Fitting a minibinder to an Erwinia DUF637 protein

A lone lysine carries the only charge on a site otherwise made of greasy side chains and a few serines and threonines. This mostly helical surface belongs to a DUF637 domain-containing protein from Erwinia mallotivora, and the sequence used may be just one domain of it. All the structures here were modelled, so read every effect on binding as a prediction, not a measurement.

Target: MRELNSMEIAEVSGAGVIATLTSGIGSTLGGLADSVASIFGLTTTFSSAAKTLGNGIGQVIELNFTEGKSNISSGISGLIAAVTSIFSTTTDSSSS

Starting binder, 65 residues: SPKEMAKKFKLKLADLVINTADGVAETFYNVAEQLGPKSPVGKKIIKVANEIRDDGDKKAAAILN

Predicted complex (target, then binder):
Amino acid sequence: MRELNSMEIAEVSGAGVIATLTSGIGSTLGGLADSVASIFGLTTTFSSAAKTLGNGIGQVIELNFTEGKSNISSGISGLIAAVTSIFSTTTDSSSS
Amino acid sequence: SPKEMAKKFKLKLADLVINTADGVAETFYNVAEQLGPKSPVGKKIIKVANEIRDDGDKKAAAILN
């Protein structure tokens, strides 16, 4: 027997206000880092990583612990990738 | 040597990961203190902060292996 859930229709509700704010702050700071890197000829993904991290931080504060933890973990992995890509771009001309 | 430079890079990257996870956890510890560290919400936030530090430690260890 299927219960009628209010989830079937969601009015336009803002995403979590705190997660939206912290992800925006993260993407802005990460974008500044990417822009600085581009001045030196580097293409980086700090904006994406920092946005994900900021979203996760905000989600934990909004009590969305499962999603928040996942996004923080993914954001940290994104920082690893962004830093790794710097050294691949600047020093990578070898196959090894 | 390239292997020595790669090892030094991995050490720096692992340190970045640990410092980032610690910074996030410290933010959450401060939030939990504001909400009441003995409250149910505060305790859950502290637990999440501890889990984030553990995740950072694991990622740092994976980098160094």
């Amino acid at each position: 027997m299927r219960e009628l859930n209010s989830m079937e229709i969601a009015e336009v509700s803002g995403a979590g206000v705190i997660a939206t704010l912290t992800s925006g702050i993260g993407s802005t700071l990460g974008g500044l880092a990417d822009s600085v890197a581009s001045i030196f000829g580097l293409t980086t993904t700090f904006s994406s990583a920092a946005k994900t991290l900021g979203n996760g931080i905000g989600q934990v504060i909004e009590l969305n612990f499962t999603e928040g933890k996942s996004n923080i973990s993914s954001g940290i992995s994104g920082l690893i990738a962004a830093v790794t890509s710097i050294f691949s771009t600047t020093t990578d001309s070898s196959s090894s | 040597s390239p292997k020595e430079m790669a090892k030094k890079f991995k050490l720096k990257l692992a340190d970045l990961v640990i410092n980032t996870a610690d910074g996030v956890a410290e933010t959450f510890y401060n939030v939990a203190e504001q909400l009441g560290p003995k409250s149910p919400v505060g305790k859950k936030i502290i637990k999440v902060a501890n889990e984030i530090r553990d995740d950072g430690d694991k990622k740092a260890a994976a980098i160094l292996n």

The binder laid two helices against the target, with its E51 forming a salt bridge to that lysine, K69. A script made each step's changes to the incumbent, the best design so far. Changed residues are always the binder's, and the residues they touch are the target's.

The first step was V24E/V48L. V24 sat against target I57 and I72, and V48 against V60 and F65. This form was predicted to grip far less tightly, and the model could not place it reliably. A charge among isoleucines and extra bulk at 48 were both plausible causes.

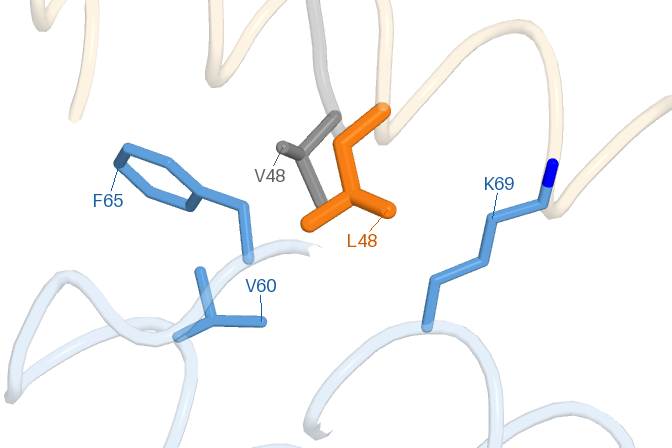
V48L near target V60, F65 and K69, with the old side chain gray, the new one orange and target residues blue. Here and below, any dashes link polar atoms that lie close in one sampled model; the description keeps to bonds found in a majority of the models.

Next came F9W/I52S. F9, in the first helix, touched V83 and F87, while I52, in the second, touched I72. Predicted affinity roughly held, and the starting design stayed. W9 kept only F87 and S52 merely grazed I72, suggesting that neither original side chain was essential.

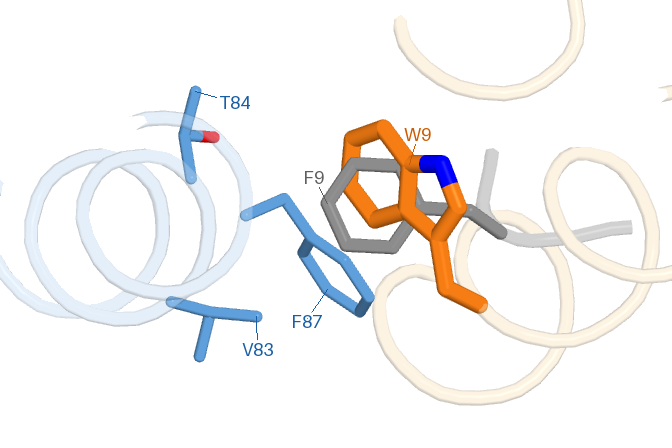
F9W beside target V83, T84 and F87.

F9E/K44M/I52T/R53I revisited both positions, along with K44, which lay against F65, and R53, which had no steady partner. Following these changes, modelled binding was enhanced, making this the incumbent. E9 still met F87, M44 met F65, T52 brushed I72 and I53 stayed clear. Binder M5 gained F87, perhaps replacing some lost phenylalanine packing, while K59 lost a hydrogen bond to S77. No one change could be credited.

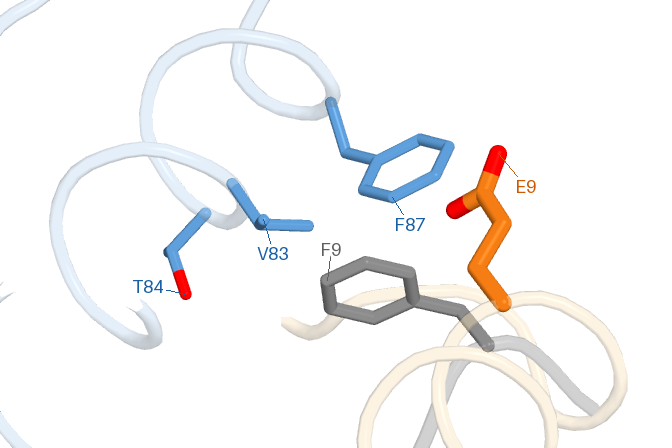
F9E beside target V83, T84 and F87.

In M5S/E9L/D22N/K59I, M5 and E9 had both touched F87, and D22 nothing steadily. K59 had hydrogen-bonded to S73 and lain along I76, S77 and I80. The set was predicted to hinder binding severely, and no dependable complex emerged. Isoleucine lacks lysine's reach and hydrogen bonding, though shrinking M5 may also have mattered.

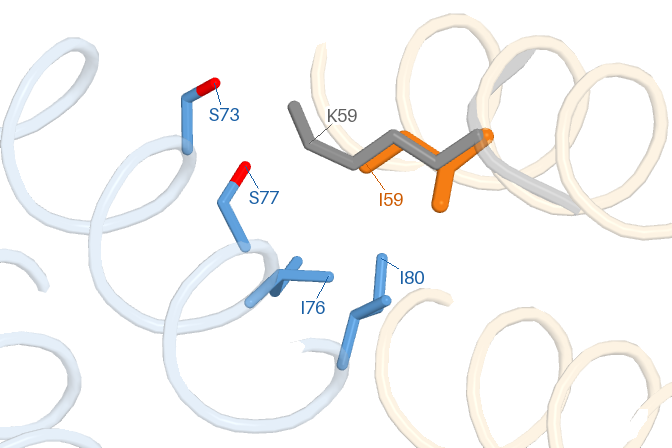
K59I laid onto the earlier pose, near target S73, I76, S77 and I80.

F28K/V41A changed the ring nestled among I57, V60 and I72, and the valine touching target L63. This form's predicted grip was much weaker, with no trustworthy pose. Pushing a charge into a greasy patch was the likelier problem.

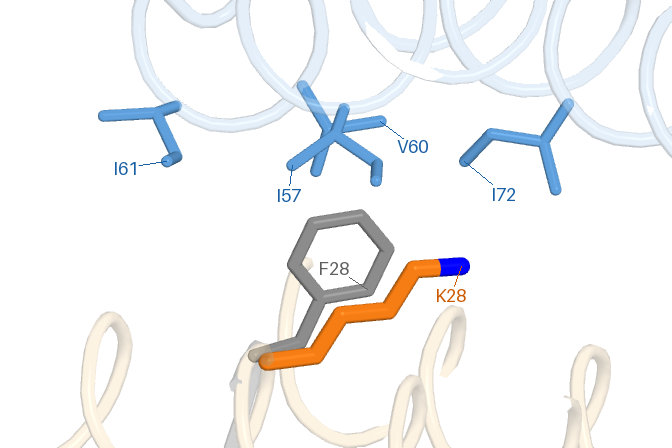
F28K laid onto the earlier pose, near target I57, V60, I61 and I72.

E9W/F28Q replaced the same ring and the glutamate beside F87. With these in the binder, computed affinity fell. W9 met F87, but binder M5 lost it. Q28 kept only V60, and fresh contacts from V24 to L53 and I45 to V60 apparently did not make up the difference.

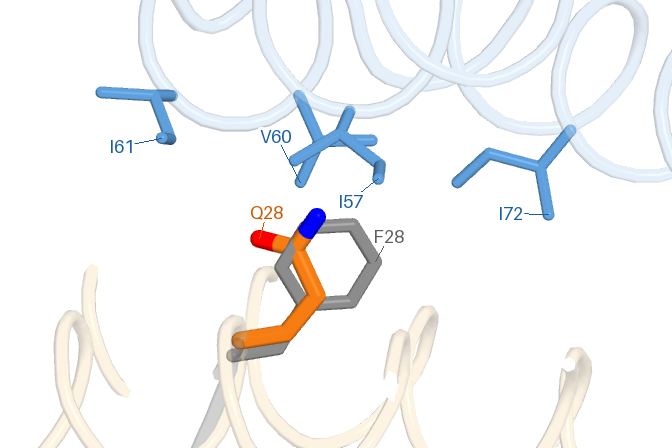
F28Q among target I57, V60, I61 and I72.

F28L/K59I paired changes to that ring and the lysine bonded to S73. Afterwards, predicted binding was sharply reduced, and the binder found no convincing position. Leucine preserved the grease but not the ring's shape, though either change could have been responsible.

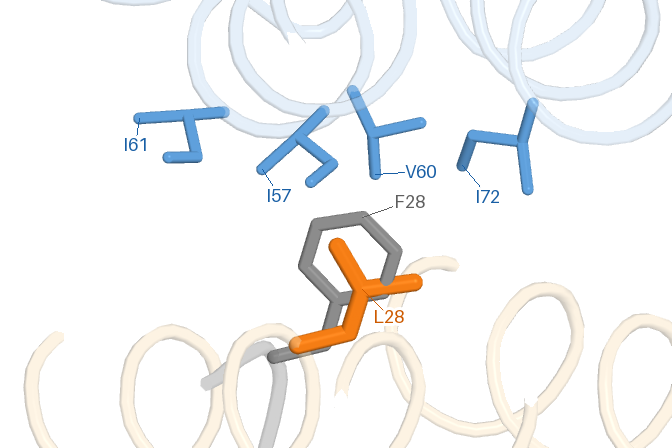
F28L near target I57, V60, I61 and I72.

In L13K/V41F, the leucine had rested on I80 and V83, and the valine on target L63. The pair was predicted to hinder binding greatly, leaving the pose uncertain. Lysine probably suited that nonpolar stretch poorly, and a ring at 41 may have been too large.

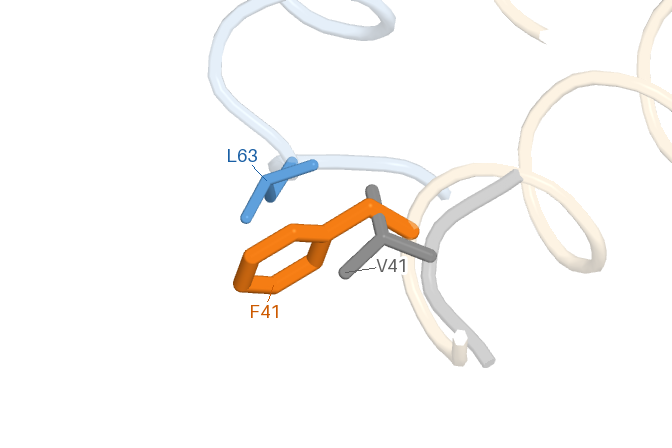
V41F laid onto the earlier pose, beside target L63.

F28M/V41A/I45V/D55E altered the ring, the residues touching target L63 and F65, and an aspartate hydrogen-bonded to S73. This form was expected to grip far less tightly. A41, V45 and E55 kept their partners, but M28 lost I72. Binder K59 switched its hydrogen bond from S73 to S77, and V17 left I76. Despite new contacts with L53, V60 and L79, smaller side chains may have loosened the fit.

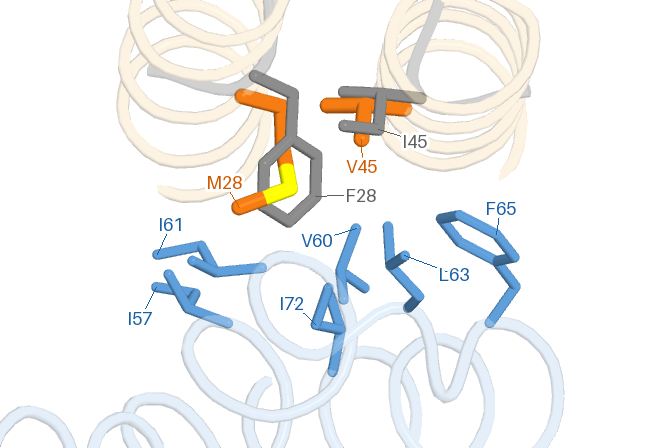
F28M and I45V near target I57, V60, L63, F65 and I72.

E4L/M44E changed an N-terminal loop residue with no steady partner and the methionine against F65. Predicted affinity rose, giving a new incumbent. L4 skimmed F87 and E44 still touched F65. Binder D55 settled against S73, and K59 added hydrogen bonds to S77 and the S73 backbone, although V17 lost I76. That fuller polar network may have helped, but neither change was tested alone.

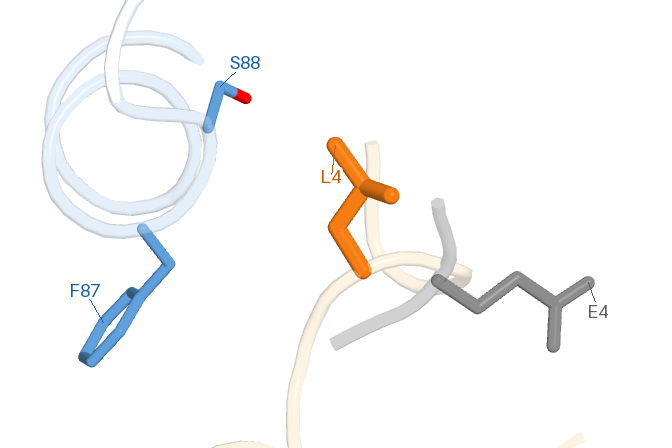
E4L near target F87 and S88.

In A21L/V48L, the alanine had only brushed I76, while the valine met V60, F65 and K69. Modelled binding was then greatly reduced. L21 reached I76 and L48 kept its partners, but D55 let go of S73 and K59 lost its backbone bond. The added bulk may have wedged the polar contacts apart.

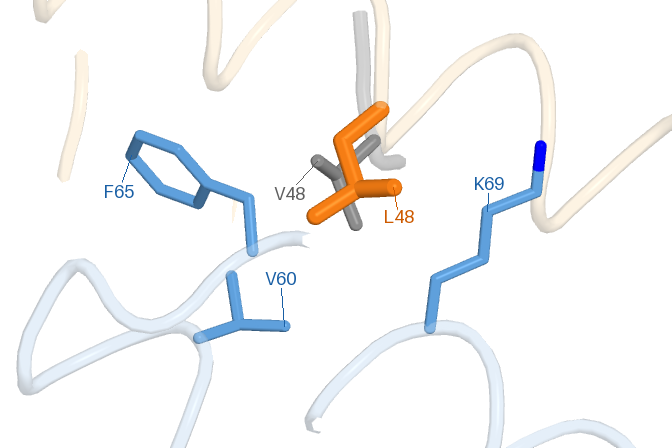
V48L beside target V60, F65 and K69.

L4N/E9D/V24F/I63A changed the two residues near F87, the valine against I57 and I72, and the isoleucine against I80. The combination was predicted to hinder binding badly. N4 grazed T91 and D9 kept F87, but F24 traded I72 for L53 and A63 lost I80. Those last two losses of nonpolar packing were the likeliest cause.

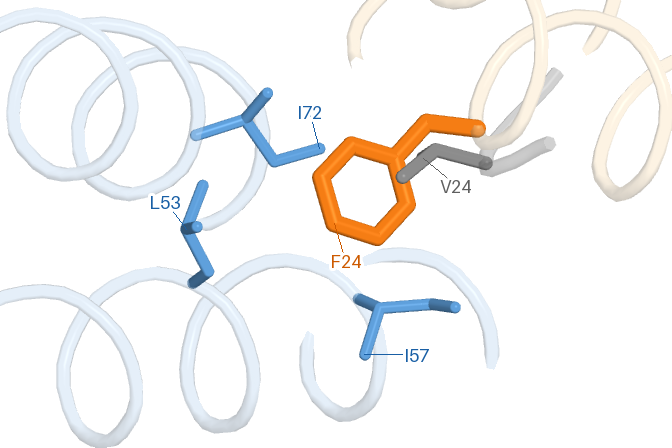
V24F near target L53, I57 and I72.

F28Y/K59R changed the ring among I57, V60 and I72, and the lysine that bonded to S73 and S77 and touched I80. This form's computed grip was far weaker. Y28 kept its partners and added a hydrogen bond to the I57 backbone, while R59 kept lysine's bonds and reached I76. However, binder D55 lost S73 and I63 lost I80, so even conservative swaps seemed to unsettle the fit.

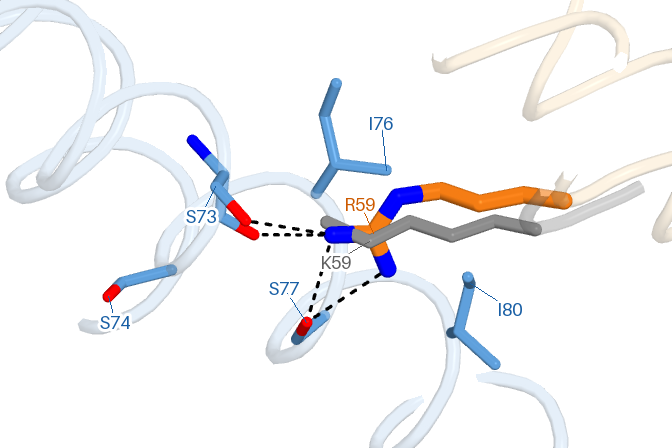
K59R near target S73, I76, S77 and I80.

F28L/E44K/K59I/A61E changed that ring and lysine again, plus the glutamate on F65 and an alanine with no steady partner. Predicted affinity fell steeply, and no reliable pose appeared. The same F28L/K59I pairing had already fared poorly, so the other changes revealed little.

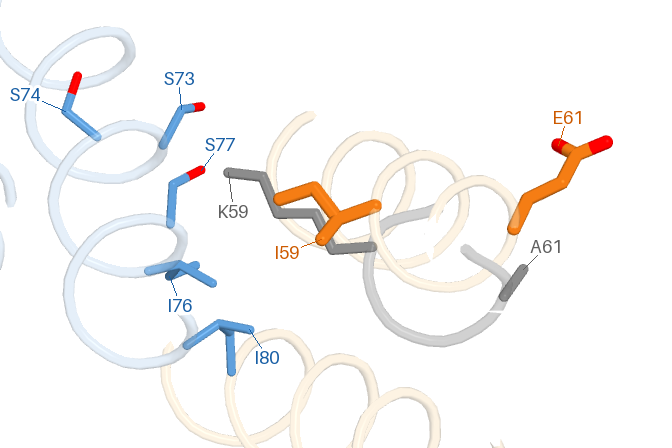
K59I and A61E near target S73, I76, S77 and I80.

T52I/K59I replaced the threonine grazing I72 and the lysine bonded to both serines. Modelled binding was heavily reduced, again without a credible complex. Because the starting design had docked well with I52, suspicion fell mainly on K59I.

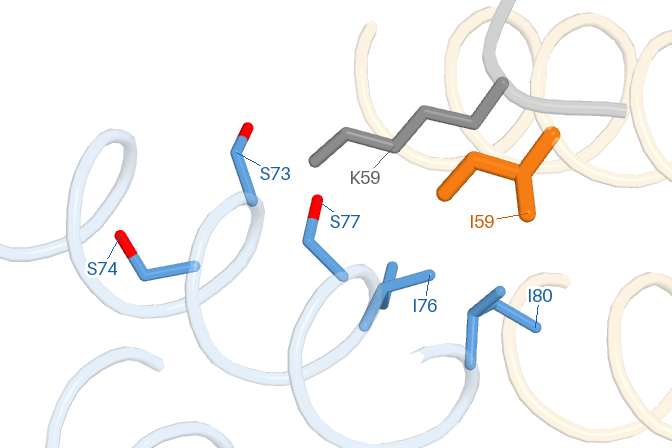
K59I near target S73, I76, S77 and I80.

In M5I/E9I/V17I/I63Y, M5 had touched T84 and F87, E9 had touched F87, and V17 and I63 had both met I80. These changes were predicted to hinder binding strongly. I9 and I17 kept their partners, but I5 lost contact, Y63 left I80 to brush T84, and K59 lost its backbone bond. Branched isoleucine perhaps could not match methionine's reach.

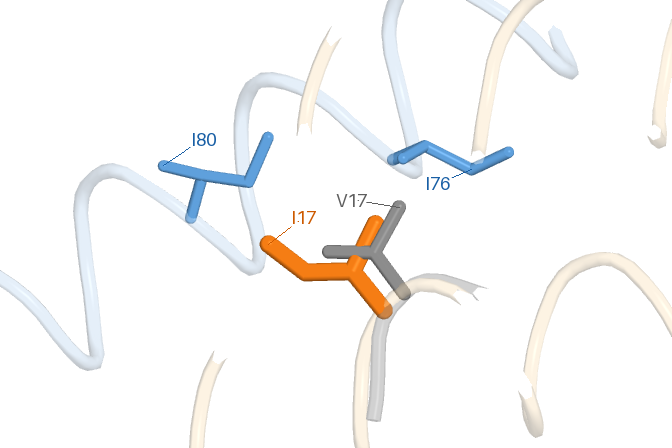
V17I near target I76 and I80.

L4F/T27I changed the loop leucine skimming F87 and a first-helix threonine with no steady partner. This form was predicted to grip more tightly and became the incumbent. F4 lay against S88 and I27 grazed target I61. Both plausibly extended nonpolar cover at the rim, though their shares could not be separated.

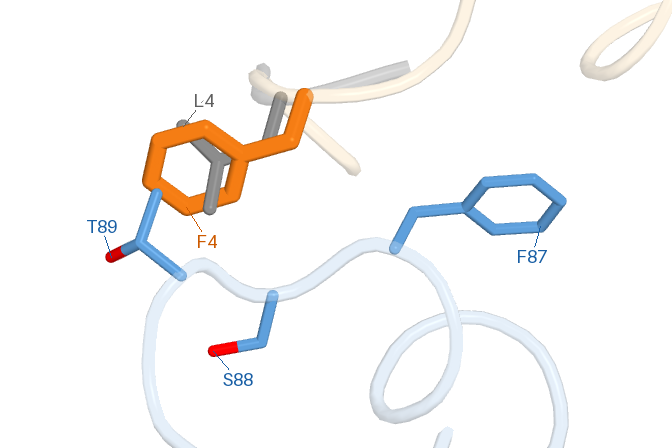
L4F near target F87, S88 and T89.

M5A/L13E replaced the methionine on T84 and F87 and the leucine on I80 and V83. Computed affinity dropped a long way. A5 touched nothing steadily, while E13 kept V83, reached F87 and hydrogen-bonded to T84 but abandoned I80. Binder V17 regained I76, yet the contacts around S73 thinned. A new hydrogen bond was probably poor payment for lost packing and a charge among greasy residues.

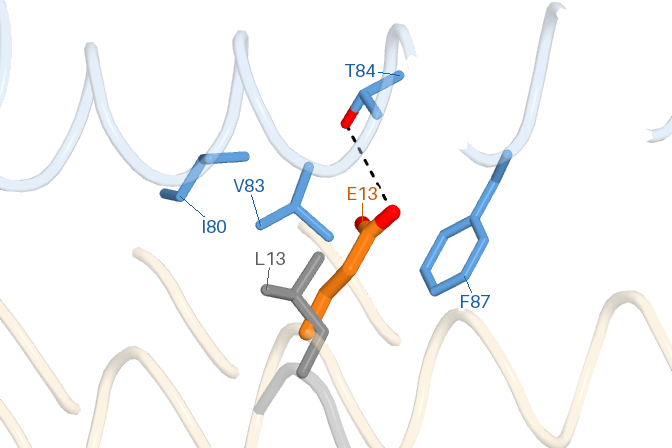
L13E near target I80, V83, T84 and F87.

M5L/A21P changed the same methionine and the alanine brushing I76. Predicted binding was much reduced, and the pose shifted. L5 lost contact and P21 pressed on I76. Binder L13 left I80 and V83, while K10 and A14 took over F87 from E9. Proline may have distorted the first helix.

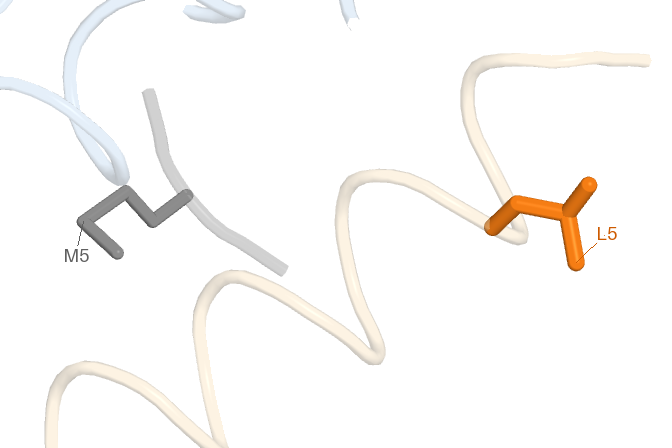
M5L, with the old binder laid onto the new pose and no target residue close enough to draw.

The best design was the one reached with L4F/T27I. It carried E4F/F9E/T27I/K44E/I52T/R53I relative to the start, and was predicted to bind far better, with a confidently modelled interface.

Final binder: SPKFMAKKEKLKLADLVINTADGVAEIFYNVAEQLGPKSPVGKEIIKVANETIDDGDKKAAAILN

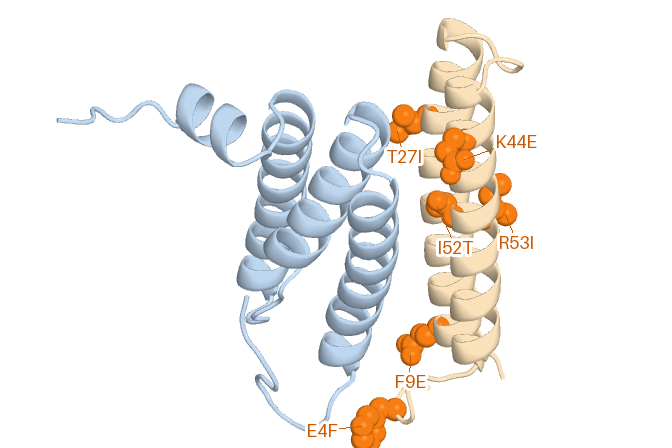
The final complex, with the target pale blue, the binder pale orange and side chains that differ from the start as orange spheres.

The predictions favor a binder that covers this target's greasy surface with closely fitted side chains. That means F28 and V24 over target I57 and I72, V41, I45 and V48 around V60, L63 and F65, and L13, V17 and I63 around I80. Flexible M5 suits target T84 and F87. The polar spots favor polar partners, with binder E51 facing K69, and D55 and K59 facing S73.

The gains came with changes at the margins, where the models accepted glutamate at binder positions 9 and 44, a small polar residue at 52, and nonpolar residues at 4 and 27. Since changes always came in groups, these preferences remain inferences. The predictions argue against replacing F28, K59 or M5, putting charge at 13 or 24, adding bulk at 21 or 48, and placing proline within a helix.